Minibinder design against Paenibacillus Hfq

The target is Hfq from Paenibacillus, a bacterial RNA chaperone. The site is an exposed β-strand near its C-terminus, together with neighbouring strands and a nearby helix.

Target sequence: MSNKQFEIEDNTQDDLLQNLQNHRQMCTVITTNGVHLKGIIEGFDRYDIIIISTAGRKSLLSKKAISTIITEE

Starting binder, 92 residues: SHKLQIIMPGLEDNPDLSDSEVMSQLNYTVSDLEYIREVYGFEDPEFDEIIEELKKVRKAFKKDPSEKNAKWFRKVKRKLRRFLNKFAKENQ

The two are predicted to dock like this:
């Protein structure tokens, strides 16, 4: 296991996801194909996230498909 | 006042991207930044300059997907990453 500098980026994303989940904070996730998902992070693992929309719909989303995560305090 | 947090996972340097992946990243990065500017009313001259440079890179790479233009994309991605990191620190 050599130098894993990309883990710093992975850790930053996971830190944000954990914070959003813990505080049940509303966020917008934009996919690489332009879908906008507004909701709360229910959970995540190494590969995927689950977001619950304001209408209660659960979406399973690959982390690879995420282009941007936006939140307001 | 409201604090805006923006994380864009695709900004890490990845020299192994295919031409189609570079075009995809250029398209969605520009689209996402324009969305942020429009929806949140974000006004910052450096942010605007980065968006405009990304548009120029996108146009150039579409015409000529060369290593020169791929390097230009990676340079502008580093500018954007530094901007977002600076922005995050100033707003924490």
């Amino acid at each position: 296991m050599s130098n894993k500098q990309f883990e710093i980026e992975d850790n930053t994303q996971d830190d944000l996801l954990q914070n959003l989940q813990n505080h049940r904070q509303m966020c917008t996730v934009i996919t690489t194909n332009g879908v906008h998902l507004k909701g709360i992070i229910e959970g995540f693992d190494r590969y995927d996230i689950i977001i619950i929309s304001t209408a209660g719909r659960k979406s399973l989303l690959s982390k690879k498909a995420i282009s941007t995560i936006i939140t307001e305090e | 006042s409201h604090k805006l947090q923006i994380i864009m996972p695709g900004l890490e340097d990845n020299p192994d991207l295919s031409d189609s992946e570079v075009m995809s990243q250029l398209n969605y990065t520009v689209s996402d930044l324009e969305y942020i500017r429009e929806v949140y009313g974000f006004e910052d001259p450096e942010f605007d300059e980065i968006i405009e440079e990304l548009k120029k890179v996108r146009k150039a790479f579409k015409k000529d997907p060369s290593e020169k233009n791929a390097k230009w994309f990676r340079k502008v991605k580093r500018k954007l990453r530094r901007f977002l990191n600076k922005f995050a620190k100033e707003n924490q």

The binder's first strand pairs with the target's, through backbone hydrogen bonds from Q5 and I7 to target T71 and I69. Its first helix lays Y28, D32, Y35, I36 and Y40 across the adjoining sheet. All structures and outcomes here are computed, not measured, and real binding may differ. Each round makes swaps in the parent, the best design so far.

Round 1. Q5L+D32G makes predicted binding much weaker. In the parent, Q5 rests against target T71, while D32 touches I30 and hydrogen-bonds to the hydroxyl-bearing S67 and T68. The variant cannot be placed reliably. Glycine removes the carboxylate and may loosen the helix, though its effect cannot be separated from that of Q5L.

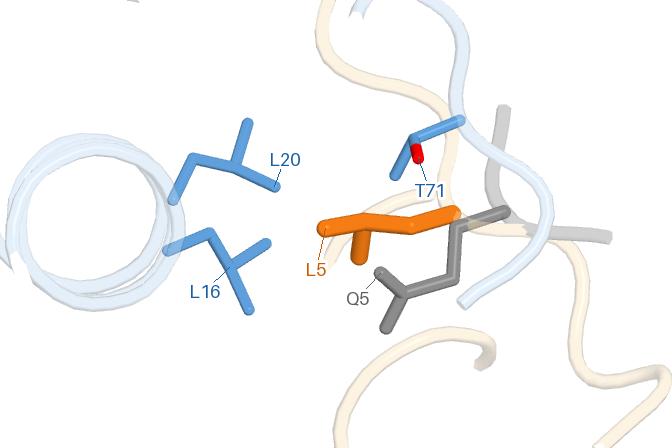
Q5L beside target L16, L20 and T71, with the old side chain gray, the new one orange and target residues blue. Each close-up shows one of several predicted models, with close polar atoms joined by dashes; the text goes by what most predictions agree on, which may be fewer bonds.

Round 2. L4Y+P9Q+D32W has a strongly negative predicted effect. Binder L4 only grazes the target strand and P9 lies against target Q13; where their replacements sit is uncertain. Tryptophan may be too bulky for the spot beside target S67 and T68.

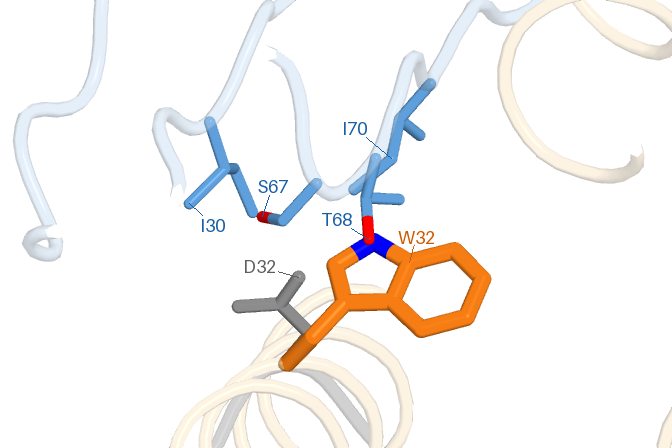
D32W overlaid on the parent's pose, near target I30, S67, T68 and I70.

Round 3. With I6F+D32R, the modelled interface deteriorates sharply, leaving no dependable pose. Binder I6 has little target contact to lose, so suspicion falls on exchanging a short hydrogen-bond acceptor at position 32 for a long, positive donor.

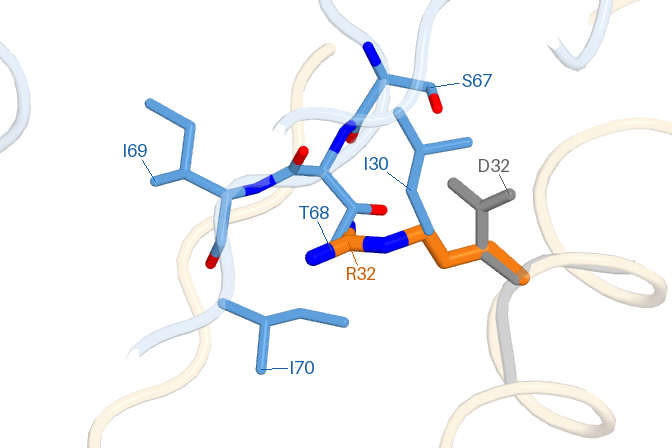
D32R on the parent's pose, with target I30 and S67 through I70.

Round 4. M8E+Y40N gives a far poorer predicted binder, with no clear docking. The parent's M8 covers target T68, and Y40 covers I70 and E72. Both swaps shorten the side chain and make it more polar, plausibly stripping nonpolar cover from the target strand.

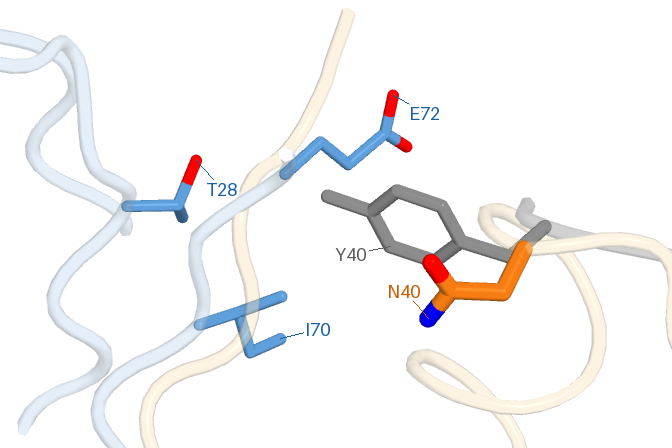
Y40N superimposed on the parent's pose, by target T28, I70 and E72.

Round 5. For L4D+D32L, predicted binding is greatly reduced, and the pose is again uncertain. Leucine resembles aspartate in shape but cannot form its hydrogen bonds to target S67 and T68. D4 might also be repelled by target E72.

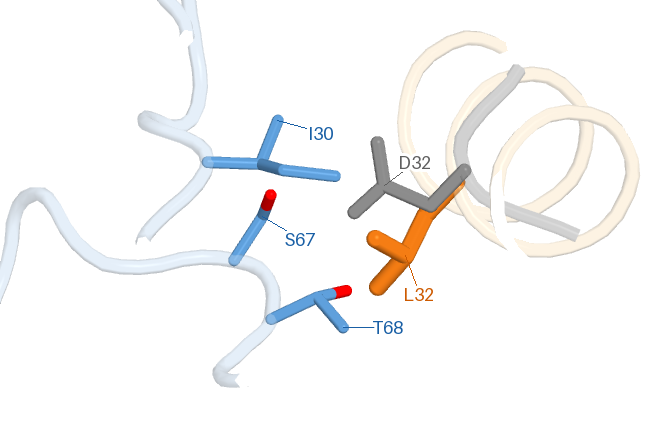
D32L placed on the parent's pose, among target I30, S67 and T68.

Round 6. M8F+Y28Q+R81E weakens predicted binding greatly. In the parent, M8 meets target T68, Y28 lies over T32 and S67, and R81 in the third helix has no lasting contact. Without a trustworthy pose for the variant, the loss cannot be traced to one swap.

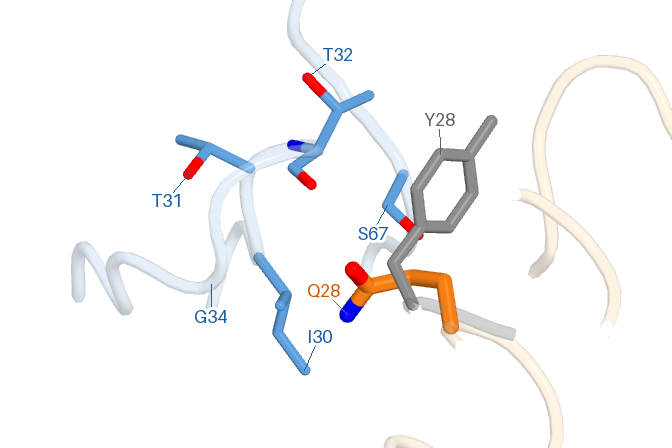
Y28Q near target T31, T32 and S67.

Round 7. Y28R+Y40L makes predicted binding stronger. R28 keeps tyrosine's contacts with target T32 and S67, and L40 stays on I70 while giving up E72. Binder I6, I7 and A88 gain contacts with target I70, L17 and L16 respectively, while P9 leaves Q13 and Y35 leaves I30. Better hydrophobic packing overall may explain the gain. This variant becomes the parent.

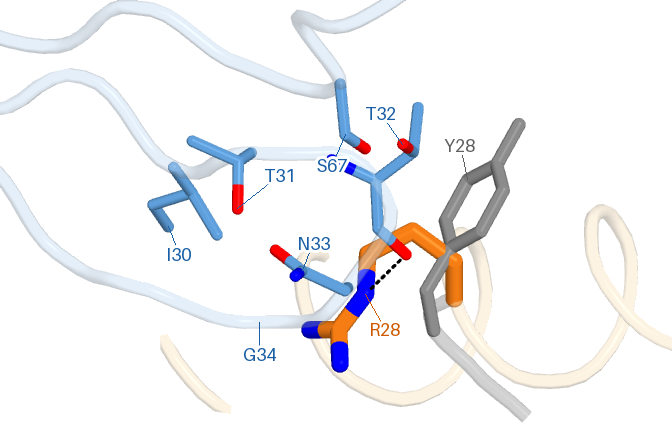
Y28R beside target T32, N33 and S67.

Round 8. The predicted effect of S1V+I7V is strongly negative. V7 keeps the backbone bond to target I69 and touches T12, Q13 and L16, but no longer reaches L17. The binder's I6 and A88 contacts also go, despite gains at K3, L4 and P9. Since S1 only brushes target E73, the shorter side chain at position 7 is the likelier cause.

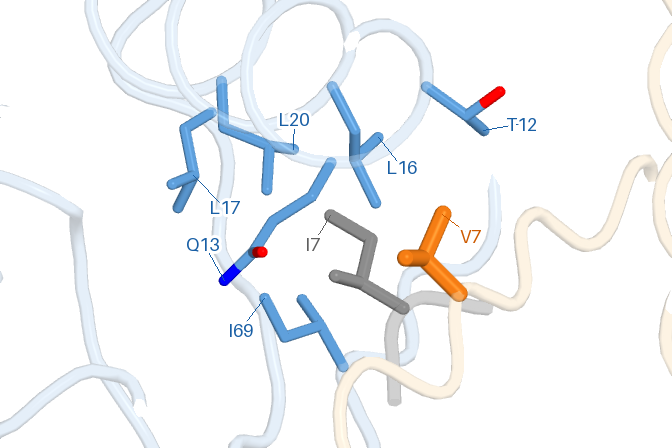
I7V among target T12, Q13, L16, L17 and I69.

Round 9. With Q5N+S31R+K86R, predicted binding is reduced. N5 trades packing on target T71 for an extra hydrogen bond, R31 newly bonds to the backbone of target T31 and T32, and position 86 stays out of contact. Binder I6 loses target I70 and R28 loses S67, while Y35 regains I30. These mixed changes do not clearly explain the result.

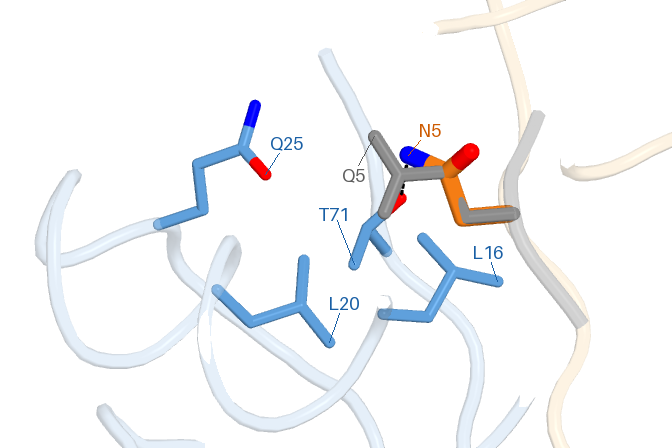
Q5N with target L16, L20, Q25 and T71.

Round 10. K3R+L84M yields a much poorer predicted binder. Where K3 only skims target T71, R3 lies against E73 and forms a backbone bond with it. Neither residue at 84 holds a target contact. Binder H2, Q5 and I6 lose packing while L4 and P9 gain some, which leaves the size of the drop unexplained.

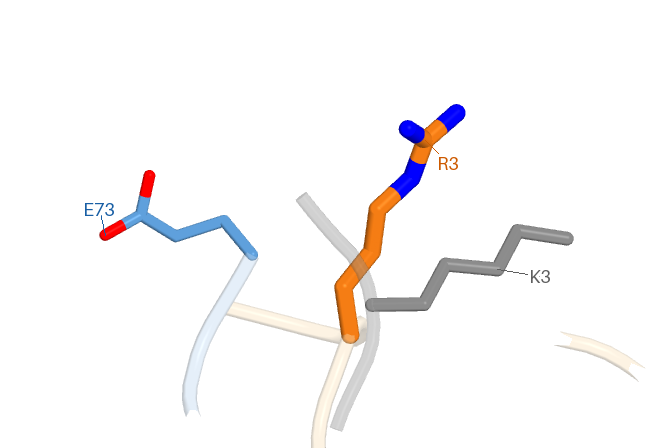
K3R next to target E73.

Round 11. After I36F+L40R, the modelled interface deteriorates severely and no reliable pose remains. Both parent residues press on target I70. A large ring and a charged side chain probably fit that nonpolar patch less well than two compact aliphatic groups.

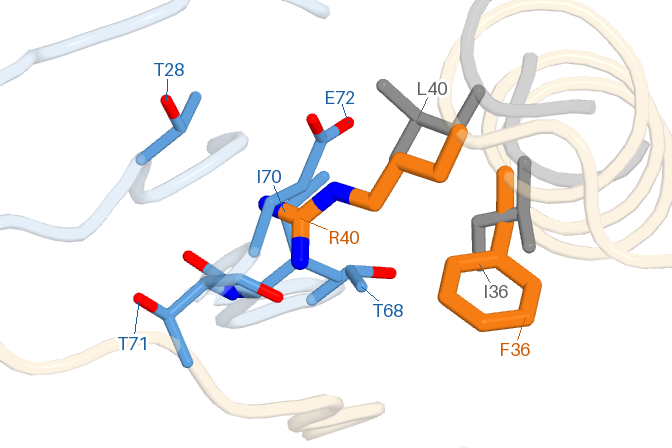
I36F+L40R overlaid on the parent's pose, around target T68, I70 and E72.

Round 12. With Q5N+P9F+R28Y, predicted binding is improved. P9 touches only target I66, whereas F9 nestles among Q13, I49, K63, I66 and I69. It also makes a backbone bond to target S67, probably through the amide hydrogen that proline lacks. N5 adds hydrogen bonds to target T71, and the restored Y28 keeps T32 and S67. Contacts from binder H2, I6 and A88 lapse. F9 looks like the main contributor, though it is not tested alone. All three swaps carry forward, alongside L40.

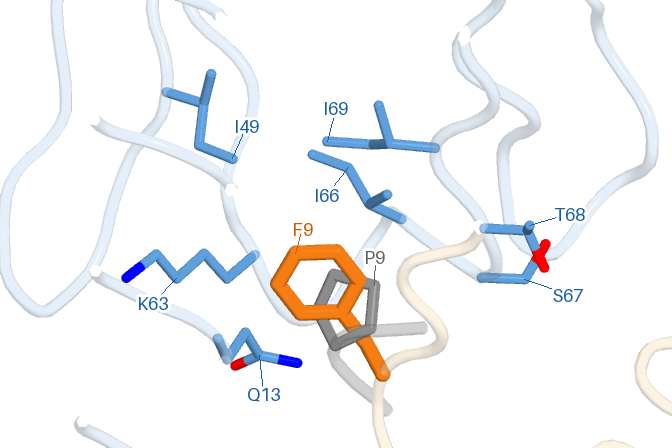
P9F among target Q13, I49, K63, I66, S67 and I69.

Round 13. Y28N+Y35Q+R82I leaves predicted binding far weaker. N28 bonds to the backbone of target T32 but loses the ring's packing. Q35 scarcely reaches target I30 and H36, which Y35 covers along with I70. Position 82 stays off the target, so the loss of two broad aromatic surfaces is the likely cost.

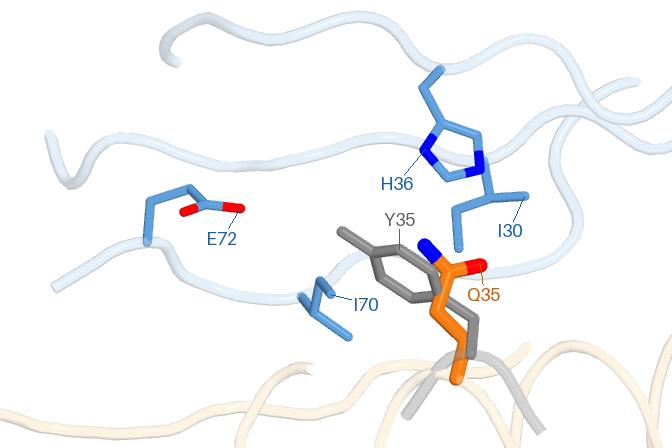
Y35Q beside target I30, H36 and I70.

Round 14. F9W+Y28F has a large negative predicted effect. W9 keeps the backbone bond to target S67 and adds a hydrogen bond to Q13, but loses I49 and K63, suggesting that the larger ring cannot settle as phenylalanine does. F28 retains tyrosine's contacts, although its missing hydroxyl could still matter.

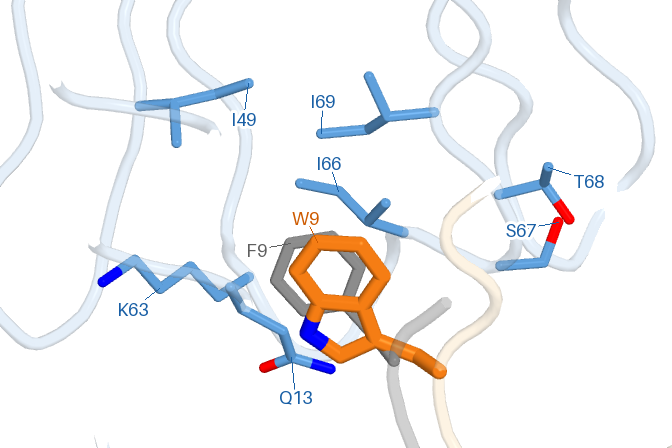
F9W with target Q13, I49, K63 and I66.

Round 15. For I7A+M8H+R82E, predicted binding is much reduced, with no credible placement. The parent's I7 lies against target Q13, L16 and L17, M8 sits on T68, and R82 has no steady partner. Alanine probably leaves the space against the target helix underfilled, consistent with the valine result.

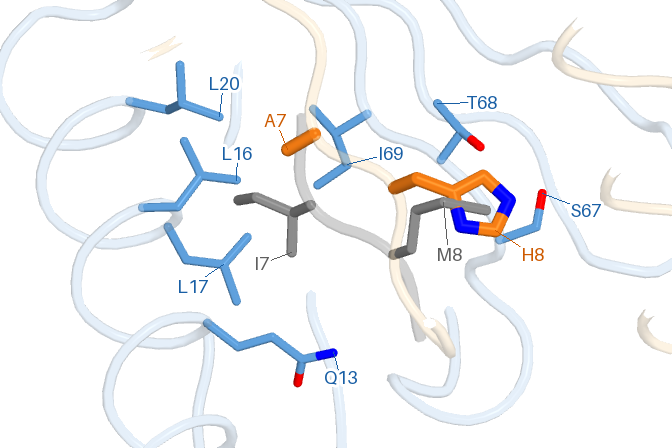
I7A+M8H near target Q13, L16, L17 and T68.

Round 16. K3R+I36L is a far poorer predicted binder. In the parent, K3 touches target E73 and I36 touches I70; the variant's contacts are unresolved. Both swaps are conservative, yet K3R has now accompanied two large losses, and isoleucine's branching may matter at 36.

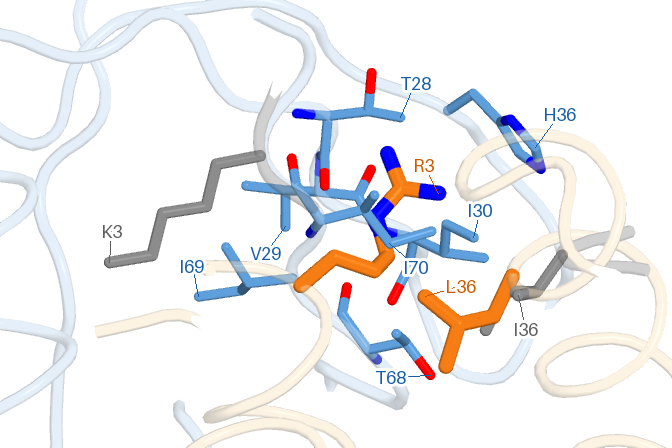
K3R+I36L on the parent's pose, with target I30, H36, T68 and I70.

Round 17. R81I+R82K weakens predicted binding. In this parent, R81 forms a salt bridge with target E7, which isoleucine cannot replace. Position 82 remains out of contact and F9 gains a contact with target S67, so the lost charge pair is the most plausible reason.

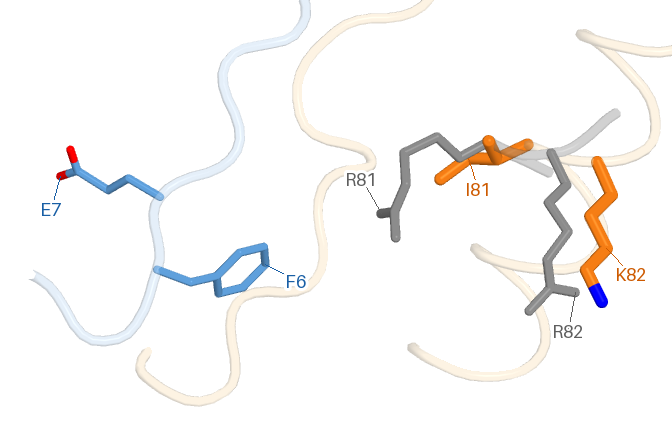
R81I+R82K with target F6 and E7.

Round 18. With S24A+S31R, the modelled interface improves. Neither serine holds a target contact, nor does A24, but R31 reaches the backbone of target T31 and T32, where carbonyls suit its hydrogen-bond donors. Binder N85 also gains target T12. Alanine may help by stabilising the helix. R31 makes the same bonds in round 9, so any benefit seems to depend on the accompanying sequence. Both swaps are kept.

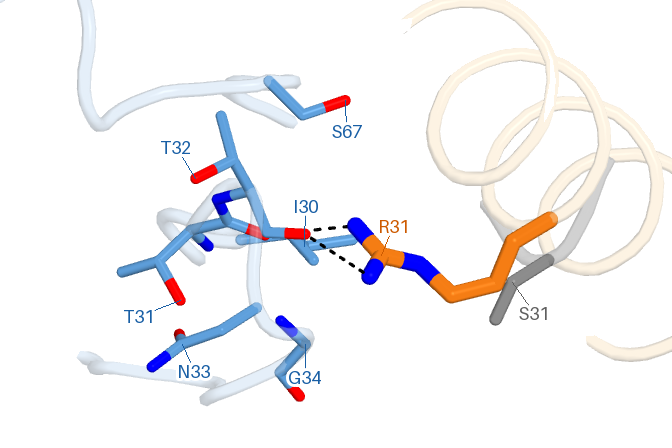
S31R beside target T31, T32 and N33.

The best design is that of round 18, which differs from the start by Q5N+P9F+S24A+S31R+Y40L. Its predicted binding is much stronger than the starting binder's, and its interface is modelled with confidence.

Final sequence: SHKLNIIMFGLEDNPDLSDSEVMAQLNYTVRDLEYIREVLGFEDPEFDEIIEELKKVRKAFKKDPSEKNAKWFRKVKRKLRRFLNKFAKENQ

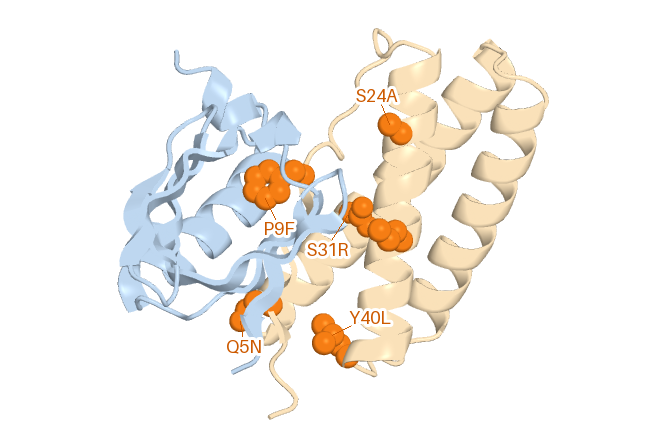
The final complex, with the target pale blue, the binder pale orange and side chains that differ from the start as orange spheres.

The predictions favor a binder that extends the target's sheet, with backbone bonds from positions 3, 5, 7 and 9 to target E73, T71, I69 and S67. Along this stretch they favor asparagine at 5 for hydrogen bonding, isoleucine at 7 against target L16 and L17, methionine at 8 over T68, and phenylalanine at 9 reaching I49 and K63.

On the binder's first helix, they favor aspartate at 32 for target S67 and T68, tyrosines at 28 and 35, and aliphatic I36 and L40 around target I70. Arginine appears tolerated at 28, can reach the target backbone from 31, and can pair with target E7 from 81.

The predictions argue against replacing D32, shrinking I7, enlarging F9, or putting arginine at 3, short polar groups at 28 and 35, or asparagine or arginine at 40. Every round combines swaps, so each preference remains an inference.